Side-chain chemistry of a minibinder against adenine phosphoribosyltransferase

How can one small protein complement a surface that is charged, greasy and polar within a short span? This site on adenine phosphoribosyltransferase poses that problem. Its helices mix lysines and a glutamate with hydrophobic side chains, while a neighboring strand and loop present hydroxyls and aromatic rings. All structures here were predicted, and every verdict on binding was computed from them, not measured.

The target sequence was: MEYEYYNQFINKKTKGRYDVTPIFENPEVFSNLLNDLIAPFKDANFDKIAGLDALGFVIGGALAQKMNKGFICIRKGGKLPGINDTVLKTSSFVDYTNTSKSFEINKSSIKKGEKILLVDEWIETGAQMKAAVKLIKELGGKIIGISSLCSHKNKQTEILFNKYNLKAIRIIDEM

The starting binder was: MTLREAYFQARDAAREYLEANRGSDSPPVRRTADDYVELERLYMVALDPDDEEAQAEFWRFVNR

Folding the sequences together gives this model.
């Protein structure tokens, strides 16, 4: 499906970000999205799917079950219930103009050399996805690709396309 | 000093400077903004343990 198919379901009567959640509410639309997200990676060899809090869990969890793969939650900072040194965190990440944010992953989620497909619905600045990439790589994981409904392509996100094989149904080119 | 420690130290220094100079477009501010982006790029690539060249490039950037 082309992006225009998904665009008709996106709620734009919002403050700030568009609301993509109506895509998940229609079983045919959601099935089409999962097929389009995996299509660039259909022949790829990978072990697990990881998704970012919160909508990356919806997309990534459904896709992981469809592919019979394990799913890794990359949670917003403080939300994983692990104790002691069982959780790896980014201390914080922002662009230089925004509020500090952090993400966490369980250290046991990835064994060194495991191949990970990352998913999220929308990649604008890339700050959240870059945090996910760093967490996975710090645990010795390998990123075989990144899949999203929409991604902006700009100086901030360029590495995701060039080094981490980002594929998006829609690319907004801002180079 | 570890790769991770060096990255966070340099990133936090750059971020603190940029926050203190919010709204400025002076050459030092622009240069620091560019360094902030480049530092992250170099760190991400340097996290491949088999890529000694990427790690060397990261250390050259941090120590410049």
């Amino acid at each position: 499906m082309e992006y225009e198919y998904y665009n008709q379901f996106i709620n734009k009567k919002t403050k700030g970000r568009y609301d993509v959640t109506p895509i998940f509410e229609n079983p045919e639309v959601f099935s089409n999205l999962l097929n389009d997200l995996i299509a660039p990676f259909k022949d790829a060899n990978f072990d697990k799917i990881a998704g970012l809090d919160a909508l990356g869990f919806v997309i990534g969890g459904a896709l992981a079950q469809k592919m019979n793969k394990g799913f890794i939650c990359i949670r917003k900072g403080g939300k994983l219930p692990g104790i002691n040194d069982t959780v790896l965190k980014t201390s914080s990440f922002v662009d230089y103009t925004n509020t500090s944010k952090s993400f966490e992953i369980n250290k046991s989620s990835i064994k060194k050399g495991e191949k990970i497909l990352l998913v999220d619905e929308w990649i604008e600045t890339g700050a959240q996805m870059k945090a996910a990439v760093k967490l996975i790589k710090e645990l010795g994981g390998k990123i075989i690709g990144i899949s999203s409904l929409c991604s902006h392509k700009n100086k901030q996100t360029e590495i995701l396309f060039n080094k981490y094989n980002l594929k998006a149904i829609r690319i907004i080119d801002e180079m | 000093m570890t790769l991770r420690e060096a990255y966070f130290q340099a990133r936090d220094a750059a971020r603190e400077y940029l926050e203190a100079n919010r709204g400025s477009d002076s050459p030092p501010v622009r240069r620091t903004a560019d360094d902030y982006v480049e530092l992250e790029r170099l760190y991400m690539v340097a996290l491949d343990p088999d890529d000694e060249e990427a790690q060397a490039e990261f250390w050259r950037f941090v120590n410049r």

The binder had 64 residues, so any higher number below belongs to the target. Each trial made one substitution in the baseline, the best design up to that point.

The first trial changed arginine 15 to leucine in the binder's first helix, where the arginine hydrogen-bonded to target Ser92. Predicted binding was about the same, and the baseline stayed. Leucine rested against Phe93, perhaps trading a polar contact for a hydrophobic one of similar value.

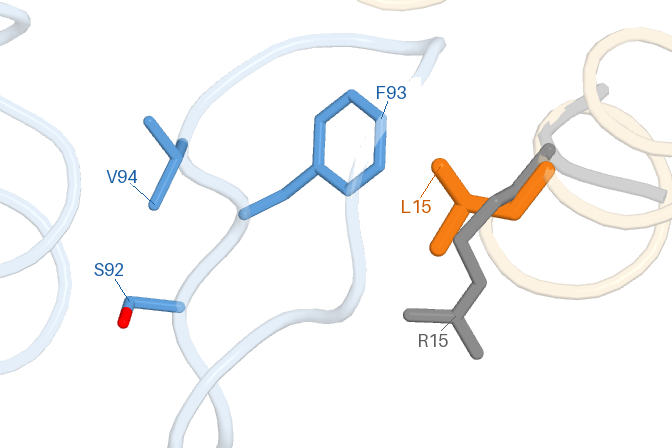
Arginine 15 to leucine near target Ser92 and Phe93, with the old side chain gray, the new one orange and target residues blue. The close-ups each come from a single predicted structure, whose polar contacts are dashed; the text follows the consensus of the predictions, so the two can differ.

In the second helix, trial two changed methionine 44 to leucine. Methionine lay among target Lys130, Val133, Lys134, Ile159 and Tyr164. The variant was expected to be a much weaker binder and was dropped. Leucine kept the backbone hydrogen bonds but lost the packing against Tyr164, suggesting that its shorter, branched chain fitted the pocket poorly.

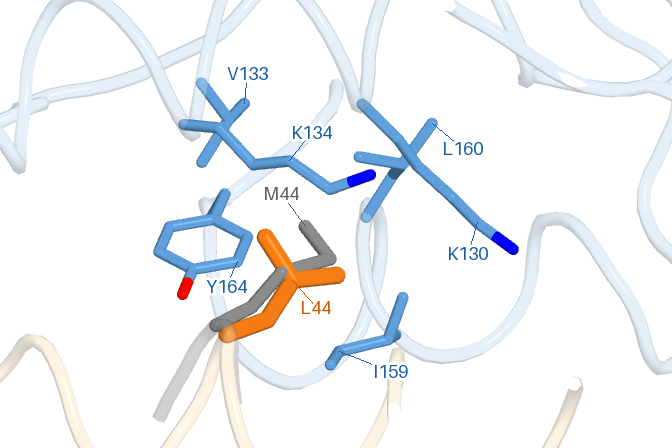
Methionine 44 to leucine among target Val133, Ile159 and Tyr164.

Trial three changed arginine 41 to asparagine, at a second-helix position touching target Ile159. This was predicted to stabilize the complex and was carried forward. Asparagine still met Ile159 and added a hydrogen bond to Lys130, although binder Glu40 lost its salt bridge to that lysine. A neutral amide probably suited the positively charged neighborhood better than arginine did.

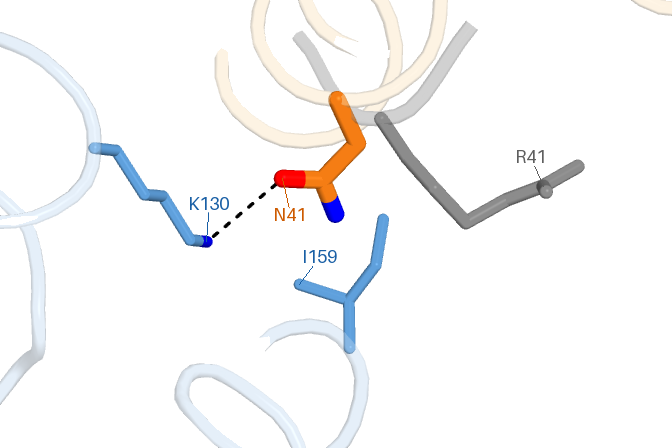
Arginine 41 to asparagine beside target Lys130 and Ile159.

Next came tyrosine 7 to isoleucine in the first helix, replacing a residue that hydrogen-bonded to target Lys134. A large destabilization was predicted, so tyrosine stayed. The variant could not be placed reliably on the target, leaving its contacts unknown. Isoleucine lacks both the reach and the hydroxyl of tyrosine, and either might have mattered.

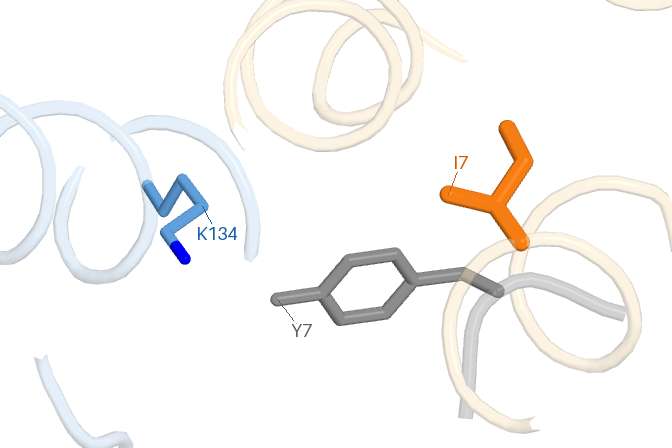
Tyrosine 7 to isoleucine near target Lys134, with the variant laid onto the earlier design's pose.

Trial five changed arginine 4 to glycine, early in the same helix, where arginine formed a salt bridge with target Glu138. The expected result was a far weaker binder, again discarded and again without a trustworthy bound structure. Glycine removes the side chain and also tends to loosen helices, so the lost charge was only one possible cause.

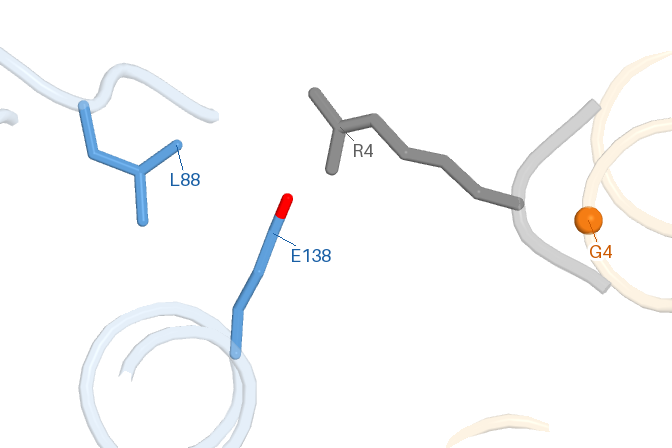
Arginine 4 to glycine near target Leu88 and Glu138.

In the third helix, trial six changed tryptophan 59 to arginine. The tryptophan had no consistent partner on the target. Predicted stability was essentially unchanged, and the substitution was not kept. Arginine found no lasting partner either, as would be expected outside the interface.

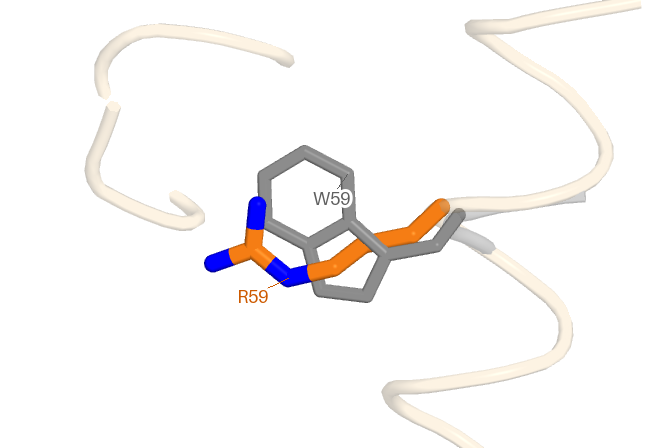
Tryptophan 59 to arginine, with no target residue close enough to draw.

Trial seven changed methionine 44 to isoleucine, revisiting the side chain nestled among target Val133, Ile159, Tyr164 and the neighboring lysines. It was predicted to destabilize the complex, and methionine remained. Isoleucine reached Tyr164 but lost Val133 and Ile159. Each branched replacement had thus missed part of a pocket that flexible methionine apparently spanned.

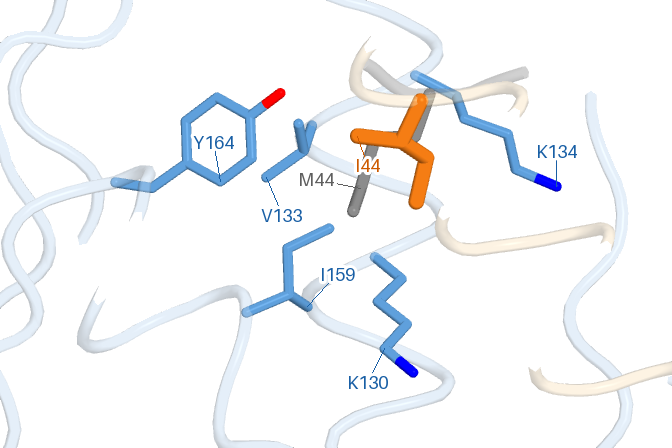
Methionine 44 to isoleucine among target Val133, Ile159 and Tyr164.

Trial eight changed alanine 33 to phenylalanine in the second helix, where alanine touched Tyr96 in the target's loop. Expected to be a stronger binder, this variant became the baseline. The ring lay against both Asp95 and Tyr96. Binder Asp25 and Arg30 also gained packing with Tyr96, and Tyr36 hydrogen-bonded to the Phe93 backbone, while Leu18 and Arg22 lost some loop contacts. The larger side chain may have filled space and reseated the loop.

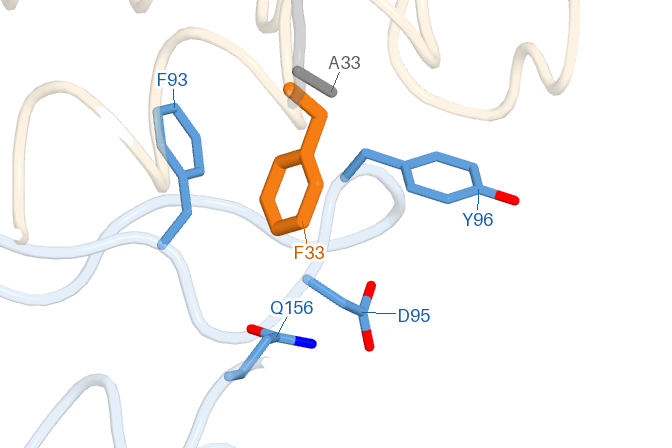
Alanine 33 to phenylalanine near target Phe93, Asp95, Tyr96 and Gln156.

One helical turn along, trial nine changed tyrosine 36 to methionine. Tyrosine both leaned on target Phe93 and hydrogen-bonded to its backbone. The complex was predicted to be about equally stable, leaving the baseline in place. Methionine preserved only the packing, but contacts gained by binder Glu40 and Met44 may have compensated.

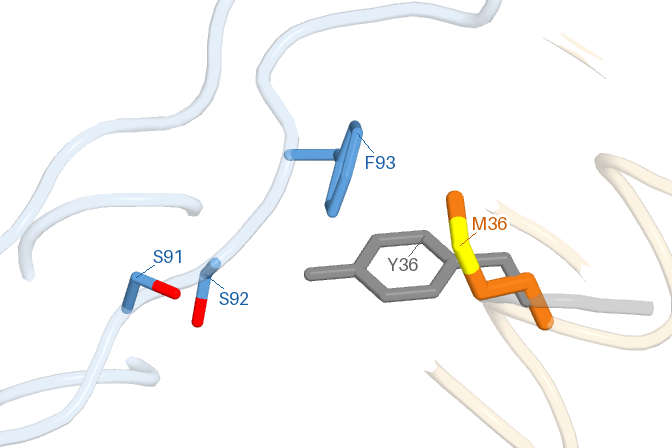
Tyrosine 36 to methionine beside target Ser91, Ser92 and Phe93.

Trial ten changed arginine 30 to phenylalanine. This second-helix arginine lay against target Tyr96 and hydrogen-bonded to it. The substitution was predicted to destabilize the complex greatly and was set aside. Phenylalanine made no persistent target contact, and binder Asp25 and Tyr36 each lost an interaction with the loop, suggesting that arginine had helped hold it in position.

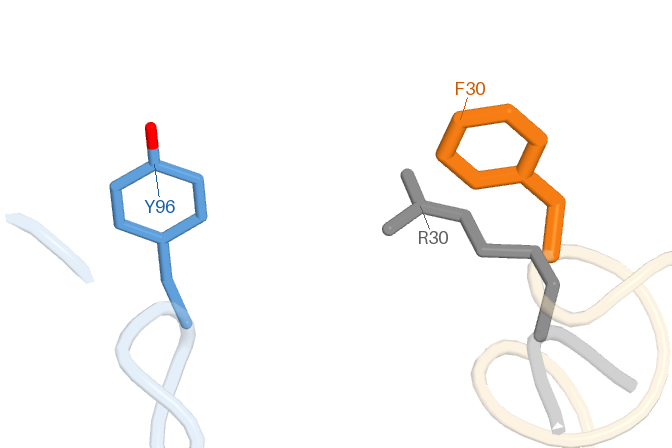
Arginine 30 to phenylalanine near target Tyr96.

Farther along that helix, trial eleven changed valine 45 to phenylalanine. Valine only grazed target Lys137, Ile159, Lys163 and Tyr164. A much weaker binder was expected, and valine stayed. The ring settled against Ile159, Lys163 and Tyr164, but binder Asn41 and Met44 both lost Ile159. The added bulk probably displaced more useful contacts.

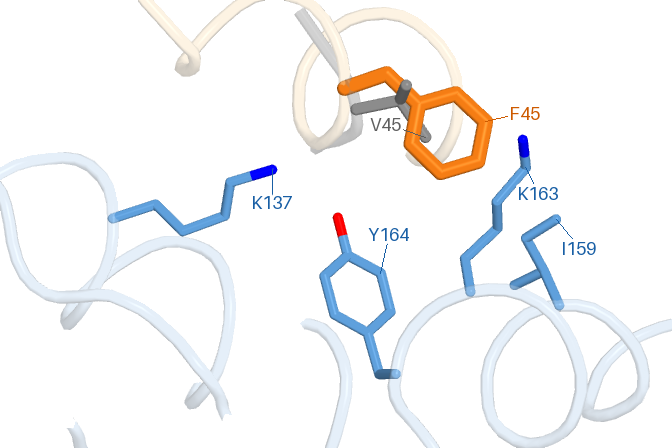
Valine 45 to phenylalanine near target Lys137, Ile159, Lys163 and Tyr164.

Trial twelve changed arginine 30 to leucine, again replacing a hydrogen-bonding partner of target Tyr96. The prediction was a far less stable complex, so arginine was retained. Leucine did not engage the target consistently, and binder Arg15 and Leu18 lost their packing against Phe93. Taken with the phenylalanine result, this suggested a need for arginine's reach and polar tip.

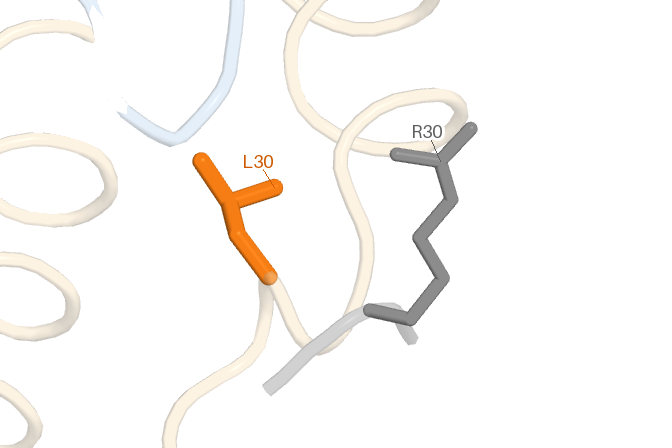
Arginine 30 to leucine, with the old binder laid onto the new pose and no target residue close enough to draw.

Back in the first helix, trial thirteen changed arginine 11 to alanine. Arginine had hydrogen-bonded to target Ser91. The substitution was predicted to stabilize the complex and joined the baseline. Alanine had no regular target contact, so its own interactions did not explain the gain. Elsewhere, binder Tyr7, Val29 and Phe33 gained packing against Lys134, Tyr96 and Phe93, respectively, while Leu47 lost Lys134. A small, helix-favoring residue may have let the surfaces settle together.

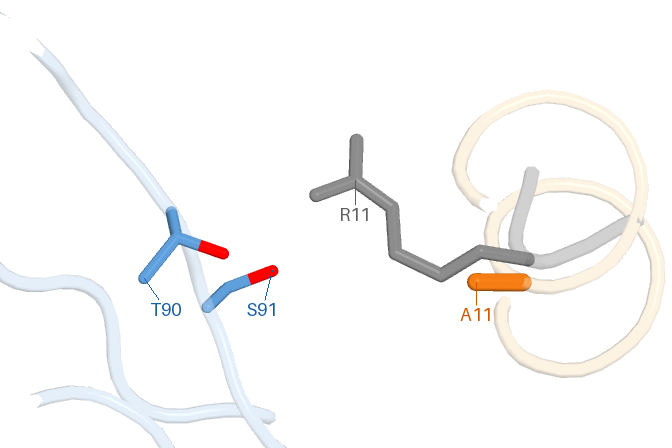
Arginine 11 to alanine beside target Thr90 and Ser91.

Trial fourteen changed arginine 4 to phenylalanine. In this baseline, arginine paired with target Glu138 and hydrogen-bonded to the Lys89 backbone. The variant was expected to be a weaker binder and went no further. Its ring touched Glu138 but made neither polar interaction, and a bulky aromatic group may have fitted poorly beside the carboxylate.

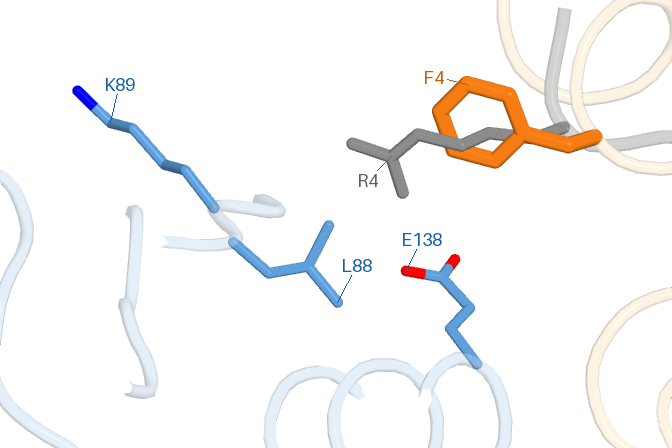
Arginine 4 to phenylalanine near target Leu88, Lys89 and Glu138.

In the loop after the binder's first helix, trial fifteen changed aspartate 25 to asparagine. Aspartate hydrogen-bonded to target Tyr96. Predicted binding hardly moved, and the baseline held. Asparagine rested against Tyr96 instead, suggesting that neither the charge nor that hydrogen bond was essential.

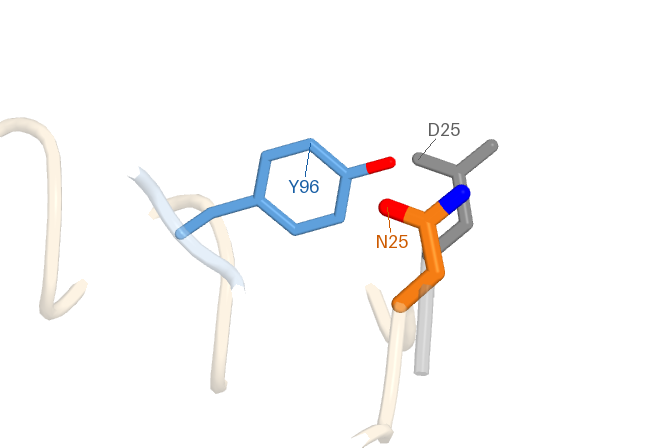
Aspartate 25 to asparagine beside target Tyr96.

Trial sixteen changed arginine 4 to isoleucine, replacing the partner of target Glu138 and the Lys89 backbone. The variant was expected to bind about as well as the baseline and was not adopted. Isoleucine only brushed Glu138, but binder Phe8 gained contact with it, while Glu19 and Tyr36 formed hydrogen bonds to Ser100 and the Ser91 backbone, respectively. The salt bridge therefore seemed dispensable when other contacts compensated.

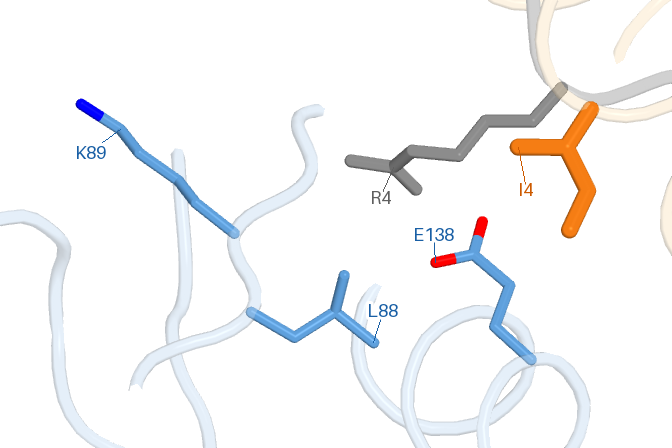
Arginine 4 to isoleucine near target Leu88, Lys89 and Glu138.

The best design overall came from trial thirteen and combined arginine 41 to asparagine, alanine 33 to phenylalanine and arginine 11 to alanine. Its interface was predicted with confidence, and it was expected to be a much stronger binder than the start.

Its sequence was: MTLREAYFQAADAAREYLEANRGSDSPPVRRTFDDYVELENLYMVALDPDDEEAQAEFWRFVNR

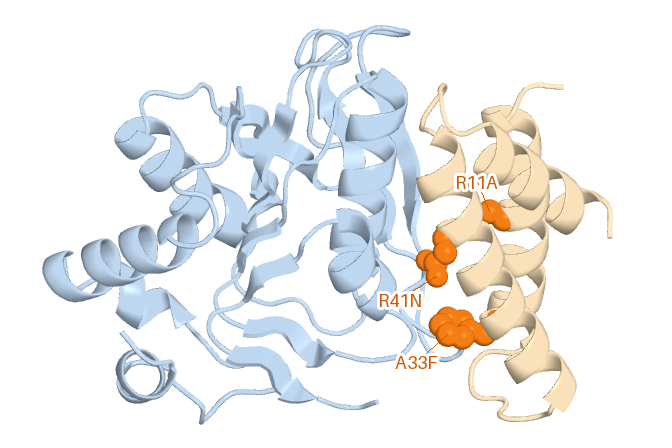
The whole final complex, with the target pale blue, the binder pale orange and side chains that differ from the start as orange spheres.

Against the target's helices, the predictions favored a flexible methionine at binder position 44, a neutral asparagine at 41 beside Lys130, and a tyrosine at 7 reaching Lys134. Against its loop, they favored an aromatic ring at 33 and a long, hydrogen-bonding arginine at 30, both meeting Tyr96. Opposite the strand, small alanine was preferred to arginine at 11. Position 4 accepted arginine or isoleucine, and positions 15, 25, 36 and 59 each tolerated the one alternative tried. The choices to avoid, according to these predictions, were branched residues at 44, a bulky ring at 45, hydrophobic replacements at 30, isoleucine at 7, and glycine or phenylalanine at 4.